The starting design was a nanobody (VHH) of 114 residues, and it had no settled place on its target: the modelling gave no pose that could be trusted. The target was a transcriptional activator-phage associated protein from Companilactobacillus, possibly a single domain of it. Every structure and every effect on binding described here was computed, not measured.

Target sequence: MGVASIELSKRKLGYLEELYSDYTDIDHLIAIRRDEIDHPWREKDTNTGGGRSSHVSRPQEEIVIKRENDIRLQWLLKLQKAGDKAVEQFTDEQQRMYELKYLSNDYYDWDIVGDIMGYSRATIYRKRYKFLELLGKQIGYC

Starting nanobody: QVQLVESGGGLVQVGGSLRLSCVVSGSTFDNQLVGWYRQAPGKRREMVADIRDESDIDYAGSVKGRFTISRDNAKKTSYLQMNNVKPEDTGVYYCRLINGLIYWGQGTQVTVSS

The two are predicted to dock like this:
């Protein structure tokens, strides 16, 4: 029939909430990491030896290679793409849940999000599961 | 408040060219996925092109090789260069931005006439 669903554990659900939180700041996190890669003067200052310099300087090619090889930056870029794909799949309801939970400065827990949206506790937690599942599918958790 | 303003639509003859622009305000525009969608009368809105950066560009098969998406981050602007247009390219073209939410422009009409 169809592909069997992989059920999300409580720990994975908690991590997906953290990933949605990171996604709200993803542009900033990417920019910071790129700047760290592009300006590595601190690492060079700790080198007390006379380091061998290249006879041919190609700083732009070196920066591109360092960015492509940076595990942290590559993860952030993957999270950004996964979050964008989750957002593309939001229903109007899920978009409102995202706005209340992650884009407001009020740090609402899910019970309060449910109260605002007119849902019982059981209902909002069932909807929370589906909301987190959208991101989970994009990163291979389910 | 995030706003997307399209311009550059109009009448164009088959085989001609047209350039659409989308100016974004009220949002960051360095790493955000920006793209163009179109809707012909009686059809669903469909993706035309998306761009994040020069290494991450996607086109619908029907426009590949004819349309080129680009962006100018300093001007917070995305461009869609439409070349060798066909009658099936007629429709309303919408700019789309993803920045935690999906944002749409008002649309600009493109009409391809023979």
């Amino acid at each position: 029939m169809g592909v069997a669903s992989i059920e999300l554990s409580k720990r994975k659900l908690g991590y997906l909430e953290e990933l949605y939180s990171d996604y709200t700041d993803i542009d900033h996190l990417i920019a910071i990491r790129r700047d760290e890669i592009d300006h590595p003067w601190r690492e060079k200052d700790t080198n007390t030896g006379g380091g061998r310099s290249s006879h041919v300087s190609r700083p732009q090619e070196e920066i591109v290679i360092k960015r492509e090889n940076d595990i942290r930056l590559q993860w952030l870029l993957k999270l950004q793409k996964a979050g964008d794909k989750a957002v593309e799949q939001f229903t109007d309801e899920q978009q409102r849940m995202y706005e209340l939970k992650y884009l407001s400065n009020d740090y609402y827990d899910w019970d309060i999000v449910g109260d605002i949206m007119g849902y019982s506790r059981a209902t909002i937690y069932r909807k929370r599961y589906k909301f987190l599942e959208l991101l989970g599918k994009q990163i291979g958790y389910c | 408040q995030v706003q997307l303003v399209e311009s550059g639509g109009g009448l164009v003859q088959v085989g001609g060219s047209l350039r659409l622009s989308c100016v974004v305000s009220g949002s960051t525009f360095d790493n955000q996925l920006v793209g163009w969608y179109r809707q012909a009368p009686g059809k669903r809105r469909e993706m035309v092109a998306d761009i994040r950066d020069e290494s991450d560009i996607d086109y619908a098969g029907s426009v590949k090789g004819r349309f080129t998406i680009s962006r100018d981050n300093a001007k917070k602007t995305s461009y869609l260069q439409m070349n060798n247009v066909k009658p099936e390219d007629t429709g309303v073209y919408y700019c789309r931005l993803i920045n935690g939410l999906i944002y749409w422009g008002q649309g600009t009409q493109v009409t391809v006439s023979s």

Residues are numbered sequentially along each chain, not by an antibody scheme. Each design was built on, and compared with, the best one so far, called the reference.

## Design 1: L101E

L101E, in CDR3, was predicted to reduce target engagement relative to the reference. It replaced a hydrophobic side chain with an acidic one. Neither version had a reliable pose, so no contact could account for the decline.

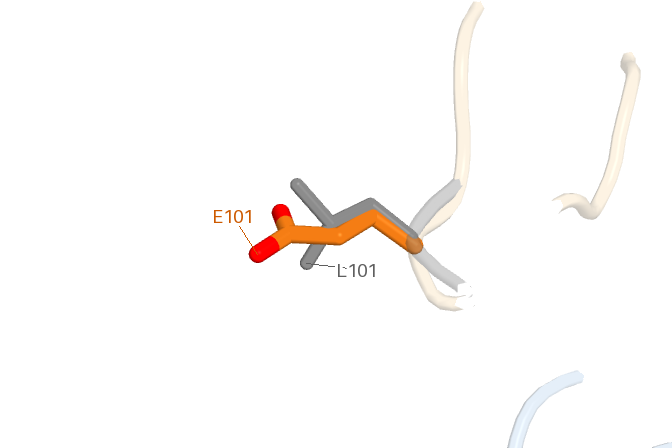
L101E, with the old binder laid onto the new pose and no target residue near enough to draw; close-ups show the old side chain in gray, the new one in orange and target residues in blue. In every panel, a dashed line is a polar contact in that particular model; a bond that most other predictions lack is treated as absent in the text.

## Design 2: I98V

I98V, also in CDR3, was computed to be unfavorable for binding. Valine kept the branched, hydrophobic character of isoleucine with one carbon fewer. The nanobody's placement stayed uncertain, leaving it unclear why so small a trim mattered.

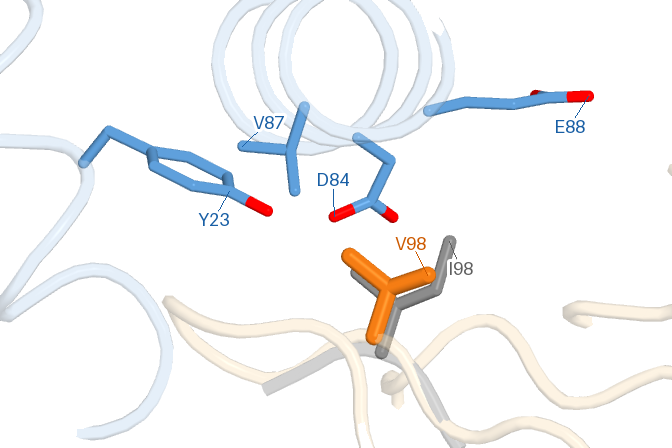
I98V, with target Tyr23, Asp84, Val87 and Glu88.

## Design 3: R52G

The R52G variant underperformed the reference in predicted binding. Glycine removed a long, positive side chain from CDR2 and allowed the backbone more freedom. Without a dependable pose, these effects could not be told apart.

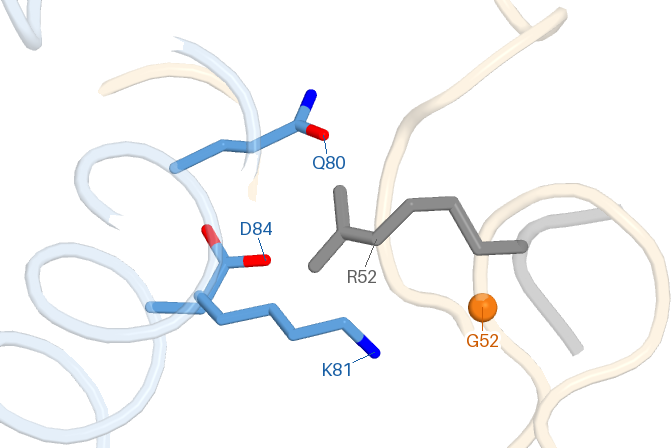
R52G, with target Gln80, Lys81 and Asp84.

## Design 4: D56Y

D56Y was expected to weaken binding. It exchanged a small acid in CDR2 for a large aromatic ring, and the complex remained too uncertain to say what either touched.

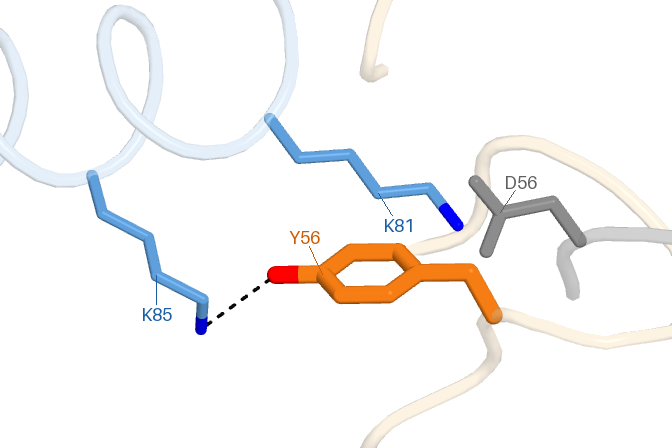
D56Y, with target Lys81 and Lys85.

## Design 5: I98N

For I98N, the predicted effect on binding was unfavorable. No credible pose emerged. Since both polar asparagine and smaller valine had fallen short, this CDR3 position may have needed the full hydrophobic bulk of isoleucine.

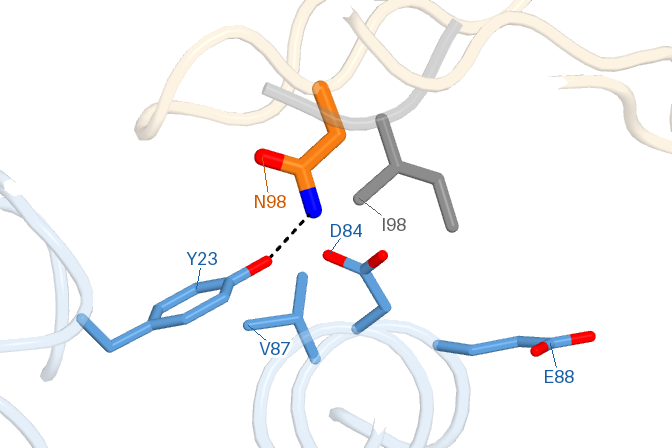
I98N, with target Tyr23, Asp84, Val87 and Glu88.

## Design 6: R52N

With R52N, modelled engagement fell below that of the reference, and the pose was still unresolved. Asparagine, like glycine, lacked arginine's charge and reach, which suggested that one or both were useful here in CDR2.

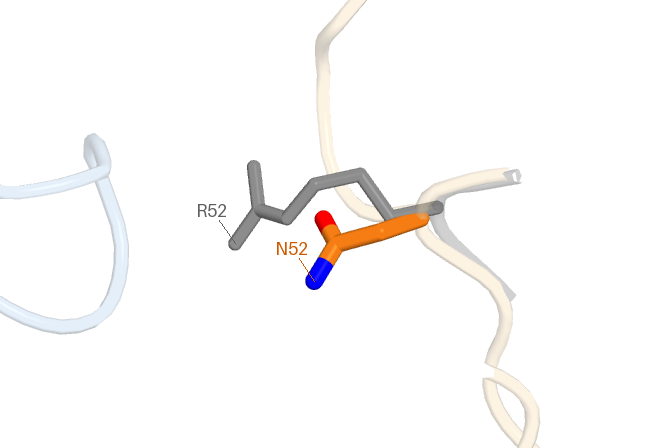
R52N, with the old binder laid onto the new pose and no target residue near enough to draw.

## Design 7: L33S

L33S, in CDR1, was unfavorable for predicted binding. A small hydroxyl-bearing side chain took the place of a hydrophobic one, but there was no trustworthy interface from which to read a cause.

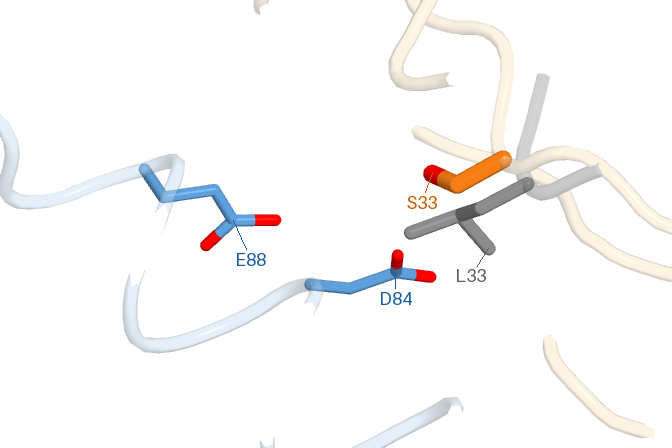
L33S, with target Asp84 and Glu88.

## Design 8: L101Y

The L101Y variant's computed binding fell short of the reference. Tyrosine offered CDR3 a broad ring for packing, yet the nanobody still found no firm placement. Like glutamate, it was larger or more polar than leucine, though no contacts showed whether that was the reason.

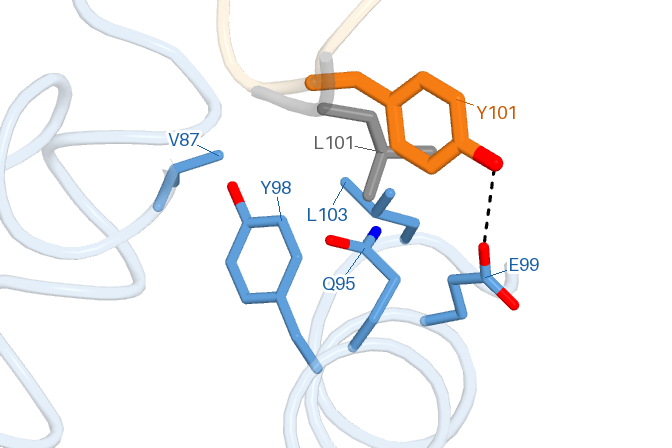
L101Y, with target Val87, Gln95, Tyr98, Glu99 and Leu103.

## Design 9: N99E

N99E was expected to leave binding about unchanged. This design did yield an interpretable pose, in which the new CDR3 glutamate lay close to target Asp27. Repulsion between those acids may have offset any benefit. The starting design remained the reference.

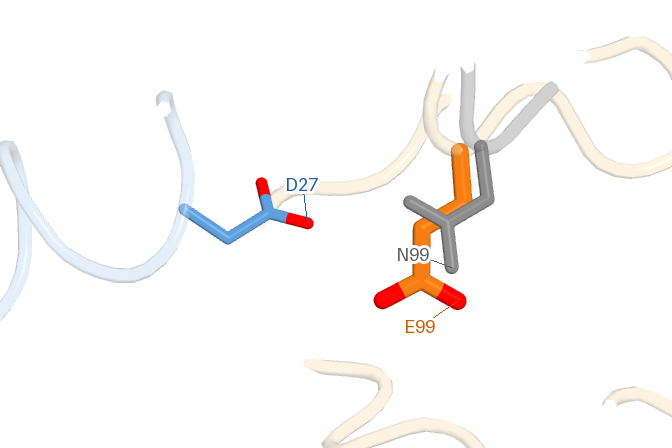
N99E, with target Asp27.

## Design 10: N31L

For N31L, in CDR1, the prediction was strongly favorable. Where the reference had no reliable pose, this design placed binder Leu31 against target Arg34. An arginine has a hydrocarbon stretch below its charged tip, and packing there plausibly helped settle the loop. N31L was carried forward in the new reference.

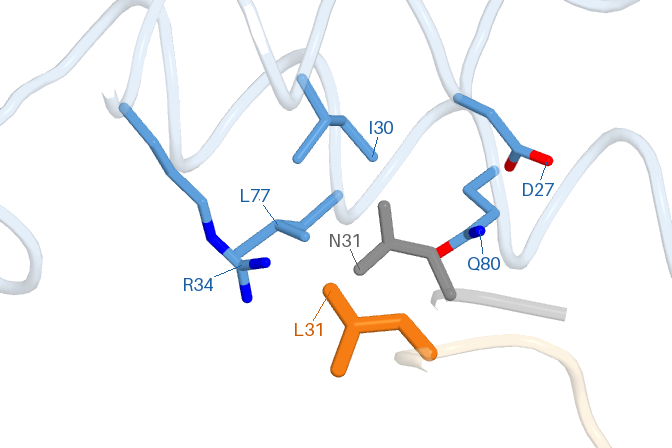
N31L, with target Asp27, Ile30, Arg34, Leu77 and Gln80.

## Design 11: L31N/Q32R/G100R

L31N/Q32R/G100R greatly improved predicted engagement relative to the reference. In CDR1, the restored Asn31 gave up leucine's packing and only grazed target Ile30, Arg34, Leu77 and Gln80. Binder Gln32 had hydrogen-bonded to target Asp27, whereas Arg32 formed salt bridges with both Asp27 and Asp84.

In CDR3, Gly100 had made only glancing contact with target Tyr23, Val87 and Tyr98. Arg100 lay against target Tyr23, Thr24, Tyr98 and Leu103 and hydrogen-bonded to the backbone of Thr24. Nearby, binder Leu101 shifted from target Tyr98 to Gln95 and Glu99, while binder Asp30 lost its salt bridge with target Arg34.

Charge pairing at position 32 and fuller packing at position 100 could each have contributed, but the substitutions arrived together and none could be credited alone. This design became the reference, showing that a good predicted interface did not require Leu31.

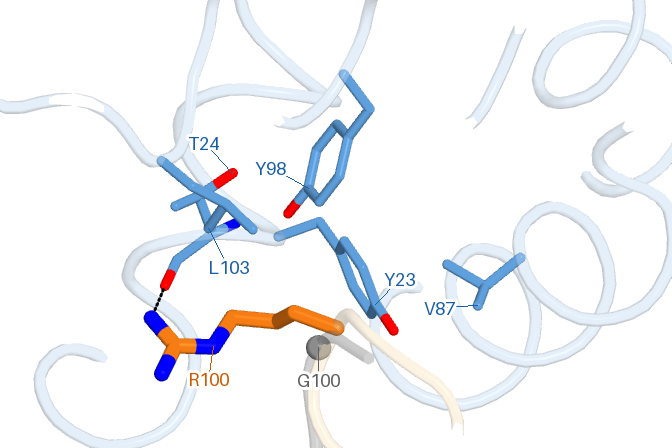
G100R, with target Tyr23, Thr24, Val87, Tyr98 and Leu103.

## Design 12: R32W

R32W was highly unfavorable for modelled binding. The CDR1 tryptophan packed against target Tyr23, Ile26 and Asp27, but the salt bridges to Asp27 and Asp84 were gone. Other contacts appeared: binder Asn31 made a backbone hydrogen bond to target Gln80, binder Arg52 rested on that same glutamine, and binder Leu101 regained target Tyr98. Added packing apparently could not replace a positive charge beside the target's acids, and Arg32 was retained.

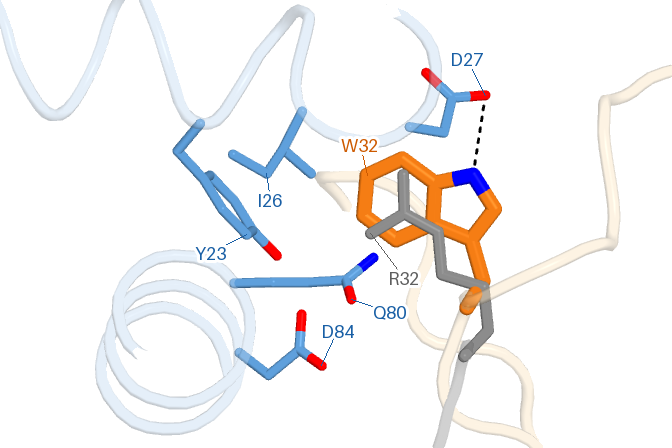
R32W, with target Tyr23, Ile26, Asp27, Gln80 and Asp84.

## Design 13: D56Y

The D56Y variant, built this time on design 11, underperformed the reference in computed binding. In CDR2, Asp56 had formed a salt bridge with target Lys81, and tyrosine merely leaned on that lysine. The lost charge pairing was the likely cost, consistent with the same substitution's result in design 4. Asp56 stayed.

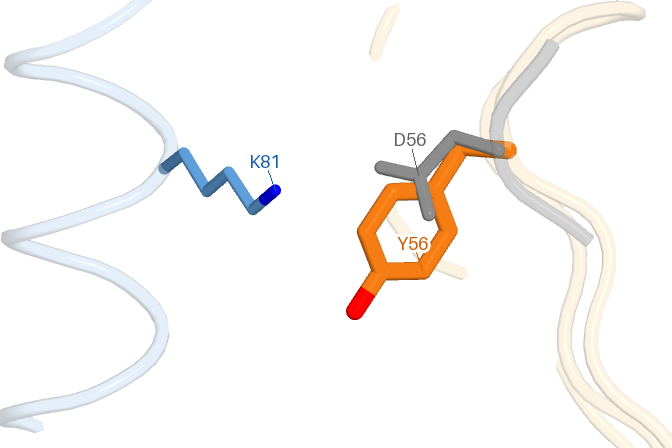
D56Y, with target Lys81.

## Design 14: R32K

R32K was expected to strengthen binding. The CDR1 lysine kept the salt bridge to target Asp27 and gave up the one to Asp84, so the contacts alone did not explain the gain. Read alongside tryptophan, the result suggested that a positive charge near Asp27 mattered more than reaching both acids. This design became the reference.

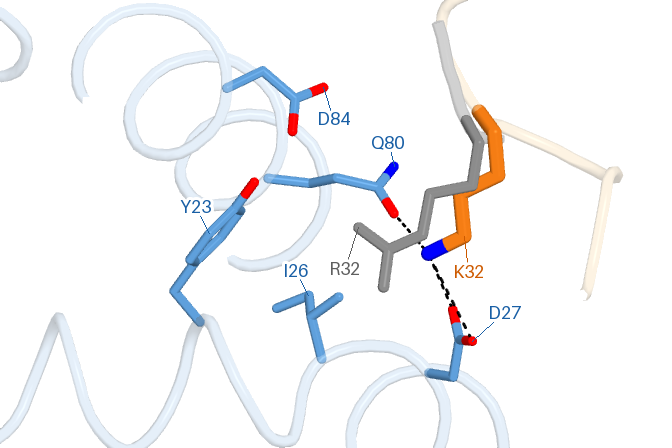
R32K, with target Tyr23, Ile26, Asp27, Gln80 and Asp84.

## Design 15: I98D

For I98D, the predicted effect on binding was strongly unfavorable. In the reference, Ile98 of CDR3 had packed against target Asp84 and Glu88; with aspartate, the complex no longer had a reliable pose. An acid between those acids would probably have been repelled. It also removed hydrophobic bulk, as valine and asparagine had. The substitution was not kept.

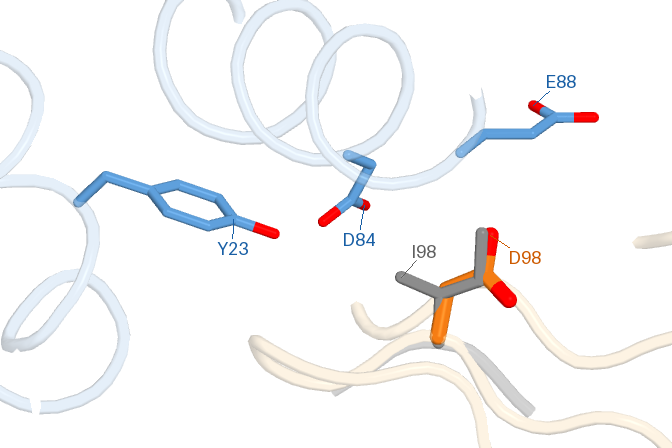
I98D, with target Tyr23, Asp84 and Glu88.

## What the predictions favored

Design 14 was the best overall. It differed from the start only by Q32K/G100R, yet had far better predicted binding and a confidently modelled interface.

Final nanobody: QVQLVESGGGLVQVGGSLRLSCVVSGSTFDNKLVGWYRQAPGKRREMVADIRDESDIDYAGSVKGRFTISRDNAKKTSYLQMNNVKPEDTGVYYCRLINRLIYWGQGTQVTVSS

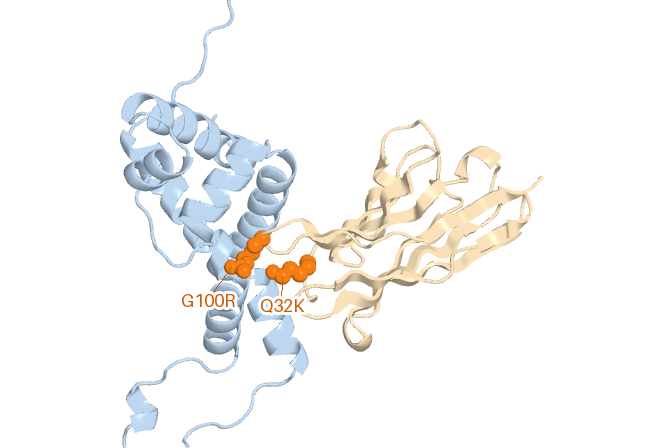
The whole final complex, with the target in pale blue, the binder in pale orange and the side chains that differ from the start as orange spheres.

The modelled site was helical and rich in acids, and the predictions favored matching its charges locally. Binder position 32 needed a positive side chain facing target Asp27, preferably lysine, while binder Thr28 packed on and hydrogen-bonded to the same acid. Binder Arg52 paired with target Asp84 and lay along Lys81, and binder Arg96 paired with Glu88. Opposite target Lys81, position 56 did better with aspartate than with tyrosine.

CDR3 supplied much of the packing. Binder Ile98 rested on target Asp84 and Glu88, and isoleucine beat every alternative tried there. Binder Leu101 met target Leu103, and binder Ile102 covered Val87 and Glu88. Binder Arg100 packed on target Thr24, hydrogen-bonded to its backbone and made a backbone hydrogen bond with Tyr98, though its own contribution was never isolated.

The predictions argued against trading salt bridges for aromatic packing at positions 32 and 56, and against shrinking Ile98 or making it polar, above all acidic. Replacing Arg52, Leu33 or Leu101 also fared worse, on weaker evidence because those designs lacked reliable poses. Binder Asp50 remained close to the like charge of target Glu88, and whether relieving that would help was untested. Overall, the predictions favored basic side chains facing Asp27, Asp84 and Glu88, an acid facing Lys81, and aliphatic CDR3 side chains packed against the helices.